# Side-chain replacements in a nanobody against a Lacticaseibacillus DUF2642 protein

The site on this target, a DUF2642 domain-containing protein from Lacticaseibacillus, mixes acidic side chains with exposed hydrocarbon. A binder that covers it faces a trade-off: shielding nonpolar surface from water is favorable, but stripping water from the neighboring carboxylates is costly. All structures and binding effects described here are computed, not measured.

Target sequence: MLMAQRTTEIISILEDALLTKRPVQIHTIDKRKLHGVIDAITPGQVKPYADRSTVTITTAKGETRVQEYAIAKIAWA

Starting nanobody (VHH): EVQLVESGGGLVQTGDSLRLSCAASGSNLSNSLFAWFRQAPGKQRELVARVFGPPRTKYADFAKVRFTISRDTAKQTVYLQMSSLRPEDTAVYYCAVSSKKDTYWGQGTQVTVSS

Backbone model:
Amino acid sequence: MLMAQRTTEIISILEDALLTKRPVQIHTIDKRKLHGVIDAITPGQVKPYADRSTVTITTAKGETRVQEYAIAKIAWA
Amino acid sequence: EVQLVESGGGLVQTGDSLRLSCAASGSNLSNSLFAWFRQAPGKQRELVARVFGPPRTKYADFAKVRFTISRDTAKQTVYLQMSSLRPEDTAVYYCAVSSKKDTYWGQGTQVTVSS
């Protein structure tokens, strides 16, 4: 039925999670799974901006980064 | 540490406008997400609006038409322009900013809208 999450919902949850520091579960388009807290969303660089290009996440294994566009699904943990 | 100071609240009448300000200090917050929340008596704190670099904004449904969030990056100040105020907008309004692993909150400013 509805399997994919809309980009606007993904961005909205990312920004809410950044503000609230509530843990999330993230599935990437290359099938990786991340569980953690969003520390930062760093905008694209000088060359044309994109949608908040890089998301920094603290997981149980440490800090990692994923591109915002590479997030296929996000949910509250 | 980051410090946030809200101002601009007060007692107004239904239909009035107010502009709230949130001045941030203590760190460089140019890449930070700022938000306004409100909490009415007996209710849970709720998002009013947030801004993360222009033009990336989001508003709660009750705020979409009547309120505008904006920021002055050079001054690290965030504003909430409120118009057509109603008694149900009565609340303490809080500014928040995400920085590193924490979210910082101001002390709040009271907005009271009389009938």
């Amino acid at each position: 039925m509805l399997m994919a999450q809309r980009t606007t919902e993904i961005i909205s949850i990312l920004e809410d999670a950044l503000l609230t520091k509530r843990p999330v579960q993230i599935h990437t388009i290359d099938k990786r799974k991340l569980h953690g807290v969003i520390d930062a969303i760093t905008p694209g660089q000088v060359k044309p901006y994109a949608d908040r290009s890089t998301v920094t996440i603290t997981t149980a294994k440490g800090e990692t980064r994923v591109q915002e566009y590479a997030i296929a699904k996000i949910a509250w943990a | 540490e980051v410090q946030l100071v809200e101002s601009g609240g007060g007692l107004v009448q239904t239909g009035d406008s107010l502009r709230l300000s949130c001045a941030a200090s203590g760190s460089n917050l140019s890449n930070s997400l700022f938000a306004w929340f409100r909490q009415a008596p007996g209710k849970q704190r709720e998002l009013v609006a947030r801004v993360f670099g222009p033009p990336r904004t989001k508003y709660a449904d009750f705020a979409k038409v009547r309120f505008t969030i904006s920021r002055d990056t050079a001054k690290q100040t965030v504003y909430l322009q409120m118009s057509s105020l109603r008694p149900e907008d009565t609340a303490v309004y809080y500014c928040a900013v995400s920085s590193k692993k924490d979210t910082y909150w101001g002390q709040g400013t009271q907005v009271t809208v009389s009938s």

Residues are numbered sequentially along each chain, not by an antibody scheme. Each variant makes one replacement in the template, the best design so far, which is initially the starting nanobody.

## R56Q

R56Q comes out far behind the template in the prediction. R56, in CDR2, forms salt bridges with target E15 and E68, whereas the glutamine variant cannot be placed reliably on the target. Glutamine is shorter and uncharged, so the loss of charge pairing is the likely cause. R56 stays.

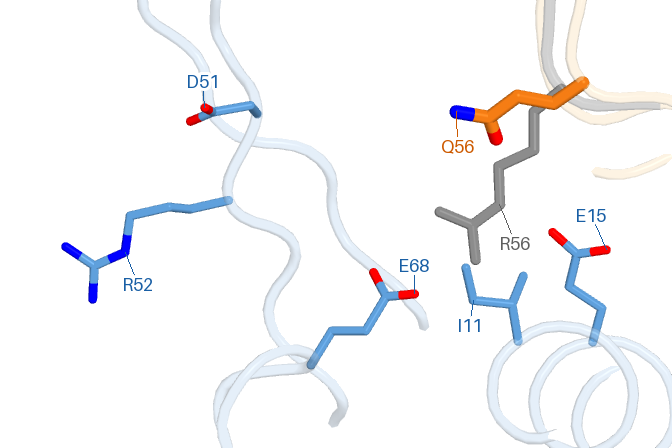
R56Q is shown with the old side chain in gray, the new one in orange, and target I11, E15, D51, R52 and E68 in blue. The close-ups each come from a single predicted structure, whose polar contacts are dashed; the text follows the consensus of the predictions, so the two can differ.

## S98N

Predicted affinity is essentially unchanged by S98N, in CDR3. Asparagine rests against target L18 as serine does, while binder A35 loses contact with target L19. The larger polar group finds no new partner, and the template keeps serine.

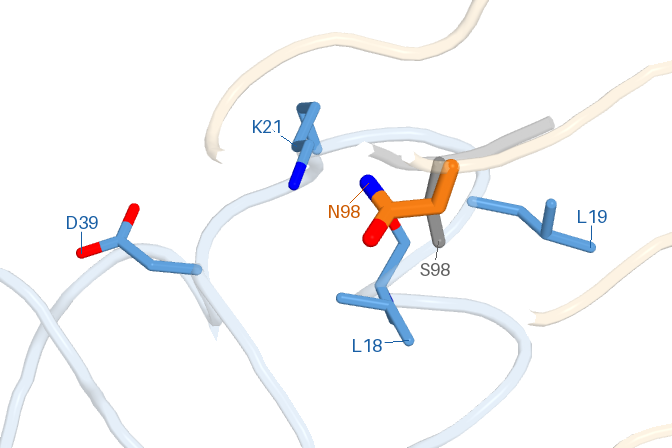
S98N is shown with target L18, L19, K21 and D39.

## R50Y

R50Y is predicted to diminish binding sharply. R50, in CDR2, hydrogen-bonds to the side chain and backbone of target S12, pairs with the charges of E15 and D16, and lies against E15 and L19. With tyrosine, no dependable binding arrangement emerges. A rigid, neutral ring presumably cannot reproduce this network, and R50 is retained.

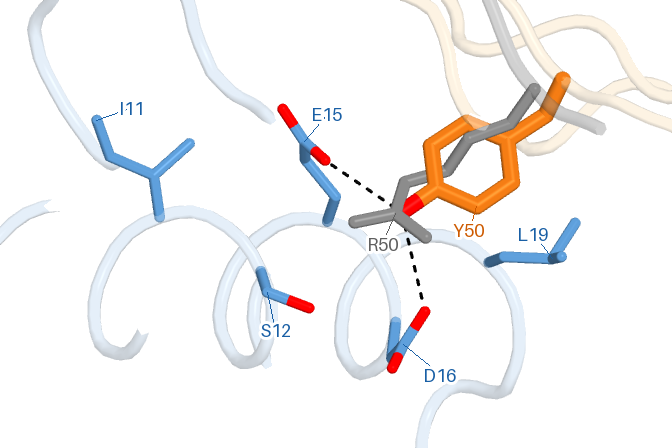
R50Y is shown with target I11, S12, E15, D16 and L19.

## K100R

K100R comes out level with the template in the prediction. This CDR3 residue hydrogen-bonds to target K21 through its backbone, as either lysine or arginine. Keeping both that bond and the charge probably explains the tie, and the replacement is not adopted.

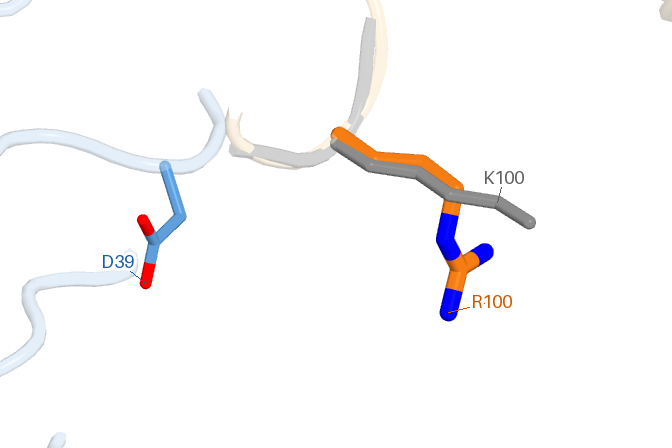
K100R is shown with target D39.

## D102E

D102E makes no appreciable difference to predicted binding. Both acids only graze target K21 from CDR3, so the extra methylene brings no firmer contact. D102 remains.

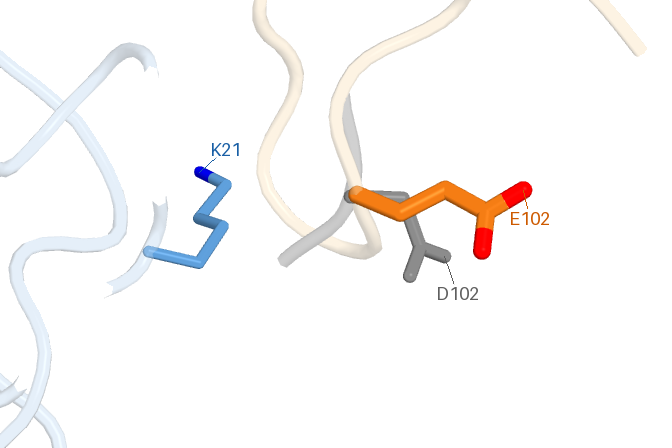
D102E is shown with target K21.

## F52N

Predicted affinity is lower with F52N. The CDR2 phenylalanine lies against target E15 and I41, and asparagine exchanges that packing for a hydrogen bond to E15. The bond apparently does not repay the lost nonpolar contact, perhaps because both partners bond equally well to water. F52 stays.

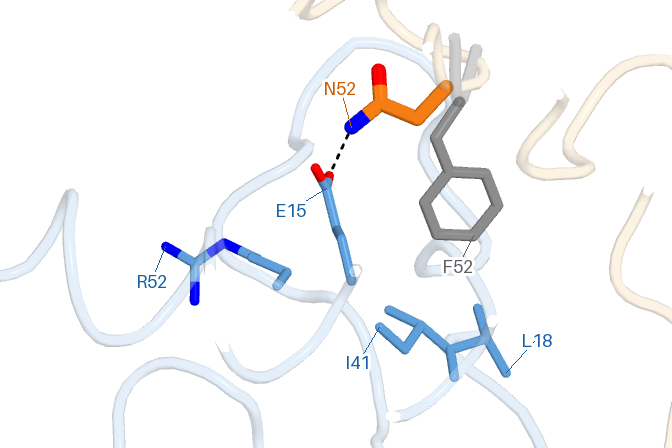
F52N is shown with target E15, L18, I41 and R52.

## G53F

G53F comes out ahead in the prediction. Glycine at this CDR2 position has no persistent contact with the target, whereas phenylalanine reaches target I41 and P43. Its binder neighbor F52 also gains contact with target L18. Covering more hydrophobic surface is the likely benefit, and this variant becomes the template.

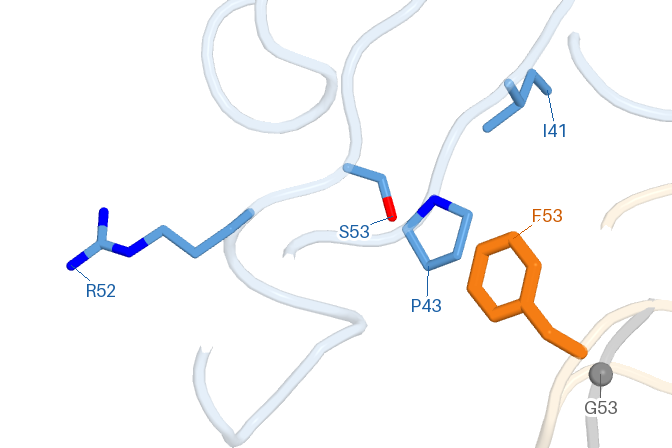
G53F is shown with target I41, P43, R52 and S53.

## S98I

S98I is predicted to diminish binding. Isoleucine touches target L19 as well as L18, but binder K100 loses its backbone bond to target K21, and binder K101 loses its links to target D39 and T58. New contacts from binder R56, K58 and K101 to target A50, D16 and E63, respectively, do not compensate. A side chain branched close to the backbone may displace CDR3. The replacement is dropped.

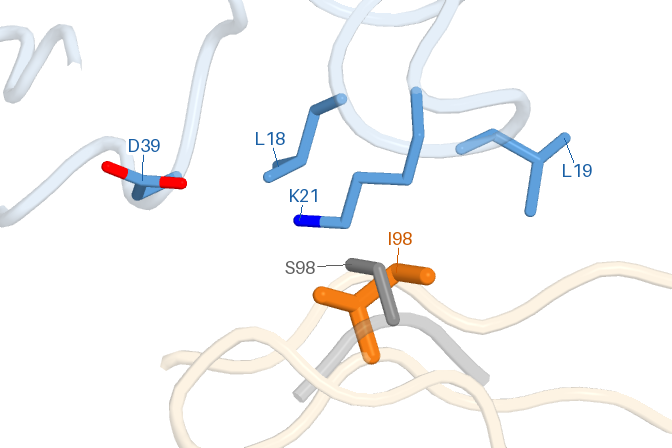
S98I is shown with target L18, L19, K21 and D39.

## K101Y

With K101Y, predicted affinity holds steady. The CDR3 lysine makes a salt bridge to target D39 and a hydrogen bond to T58, while tyrosine only brushes target K21. Neighboring residues may make up the difference: binder S99 gains a backbone bond to target K21, and binder K100 meets target D39 and pairs with E63. The template keeps K101.

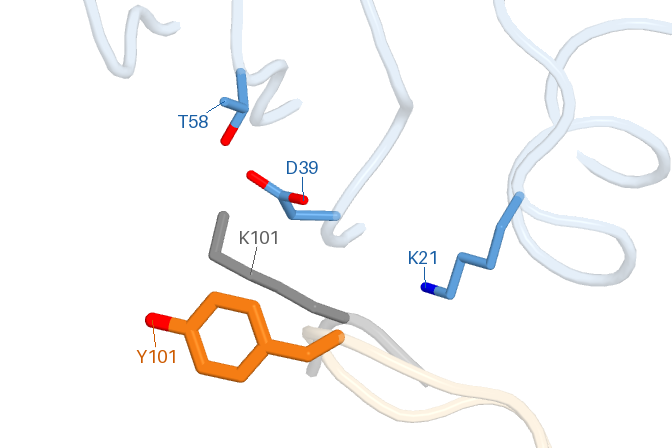
K101Y is shown with target K21, D39 and T58.

## S98P

S98P is predicted to boost binding. Proline extends serine's contact with target L18 to include L19. Binder K58 gains a salt bridge to target D16, binder S99 gains a backbone bond to target K21, and binder K100 settles against target D39 as K101 loses its salt bridge there.

Isoleucine reaches the same leucines, so that contact alone cannot explain the gain. Proline's ring may also hold the loop in a suitable shape. The template is now G53F/S98P.

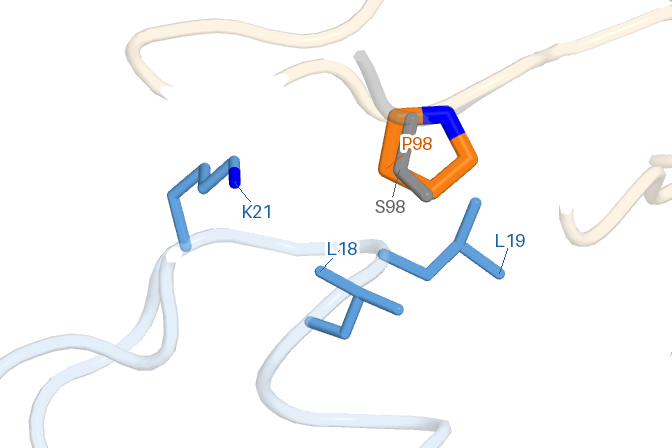
S98P is shown with target L18, L19 and K21.

## F53Y

F53Y falls behind in the prediction. In this template F53 rests on target P43, and tyrosine keeps that contact while adding a hydrogen bond to target S53. The contacts do not explain the decline, although removing water from the hydroxyl may cost more than the bond returns. F53 stays.

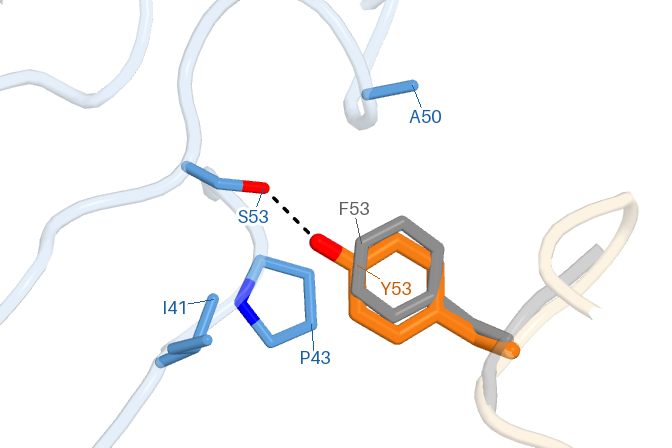
F53Y is shown with target I41, P43, A50 and S53.

## F53S

Predicted affinity is lower for F53S. Serine still touches target P43, and binder F52 now does too, but serine offers much less nonpolar surface than phenylalanine. Together with the glycine and tyrosine results, this suggests a preference for a large, wholly nonpolar side chain. The template is unchanged.

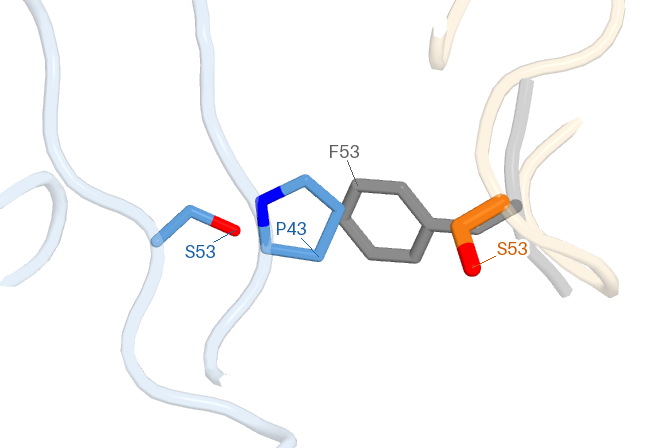
Binder replacement F53S is shown with the target's P43 and S53.

## S99H

Predicted affinity is higher with S99H, in CDR3. The backbone bond from S99 to target K21 disappears, and histidine makes no lasting target contact. Binder K101 regains its salt bridge to target D39 and lies against it, while binder K100 releases target D39 and E63. These exchanges do not clearly explain the gain, which may arise indirectly through loop shape. The template becomes G53F/S98P/S99H.

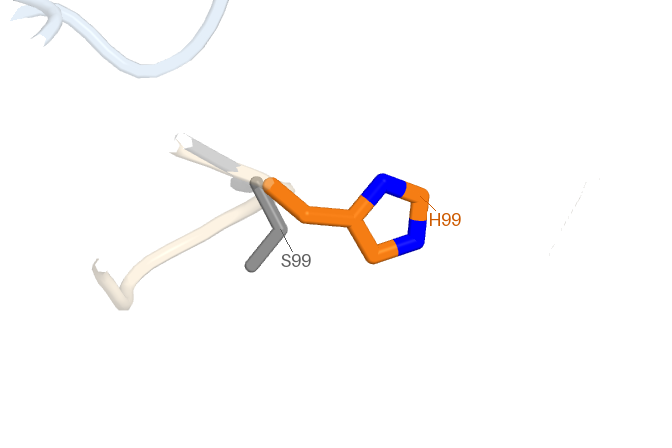
S99H is shown with no target residue near enough to be drawn.

## F52V

F52V comes out behind in the prediction. Phenylalanine spans target E15, L18 and I41, whereas valine reaches only E15. Binder R56 also loses contact with target I11, and binder K58 loses its hydrogen bond to target S12. Taken with F52N, this suggests that the position needs reach as well as hydrophobicity. F52 is retained.

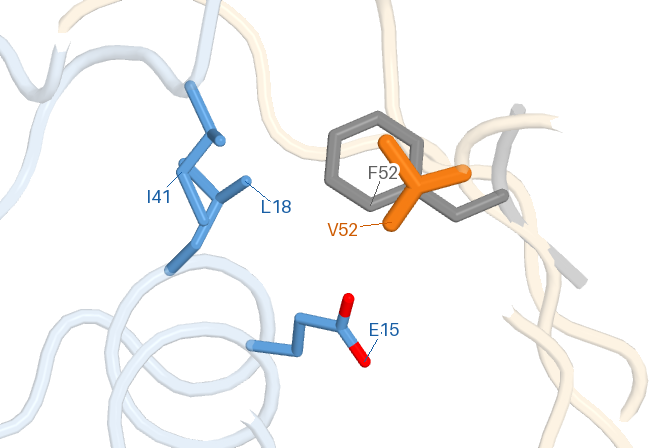
F52V is shown with target E15, L18 and I41.

## K58Y

K58Y leaves predicted binding about where it is. The CDR2 lysine hydrogen-bonds to target S12 and forms a salt bridge with D16, while tyrosine makes only glancing contact with S12. The lysine's bonds may add little because binder R50 already engages both target residues. The replacement is not carried forward.

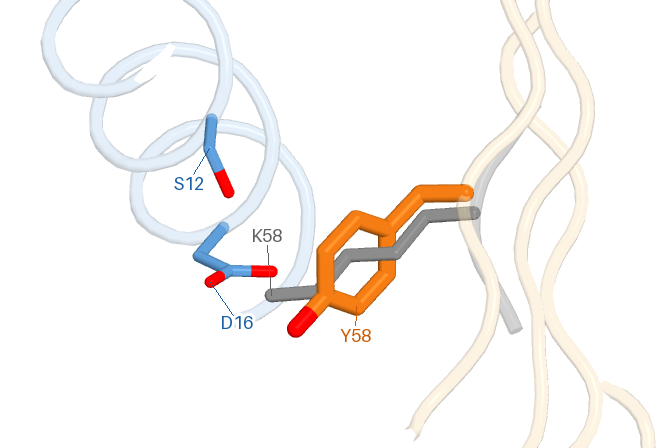
K58Y is shown with target S12 and D16.

## P98V

Predicted affinity is much lower with P98V. Valine touches target L18 and L19 as proline does, but binder K100 loses its backbone bond to target K21, and binder K101 loses its bonds to target D39 and T58. The same losses accompany S98I, supporting the inference that β-branched residues here disturb CDR3. P98 stays.

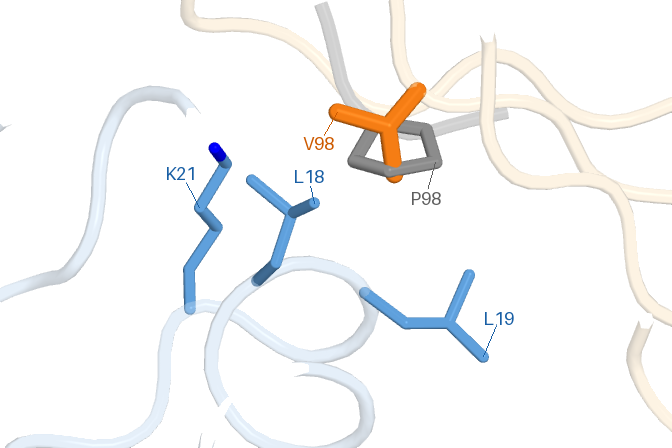
P98V is shown with target L18, L19 and K21.

## G53F/S98P/S99H

The best design overall carries G53F/S98P/S99H. It comes out far ahead of the starting nanobody in the prediction, and its interface is modelled with confidence.

Final sequence: EVQLVESGGGLVQTGDSLRLSCAASGSNLSNSLFAWFRQAPGKQRELVARVFFPPRTKYADFAKVRFTISRDTAKQTVYLQMSSLRPEDTAVYYCAVPHKKDTYWGQGTQVTVSS

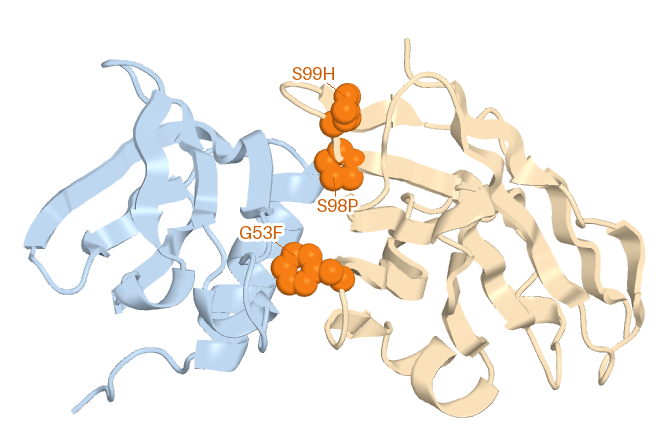
The final complex is shown with the target in pale blue, the binder in pale orange and the G53F/S98P/S99H side chains as orange spheres.

Against the acidic part of this target, the predictions favor arginine at binder positions 50 and 56, facing target E15, D16 and E68. The neutral replacement tried at each leaves no reliable complex. Other charge pairs appear less important, since binder K58 and K101 each tolerate tyrosine.

Against the nonpolar part, the predictions favor phenylalanine at binder positions 52 and 53, covering target L18, I41, P43 and A50. Binder L33, A35 and F37 also meet target L19, although no variant tests them. In CDR3, the preferred arrangement has proline at 98 against the target leucines, histidine at 99 despite its lack of steady contact, and the backbone of residue 100 bonded to target K21.

The predictions argue against removing the charge at binder positions 50 or 56, placing smaller or more polar side chains at 52 or 53, and using β-branched residues at 98. At 52 and 53, they favor broad nonpolar contact even when an alternative offers a new hydrogen bond.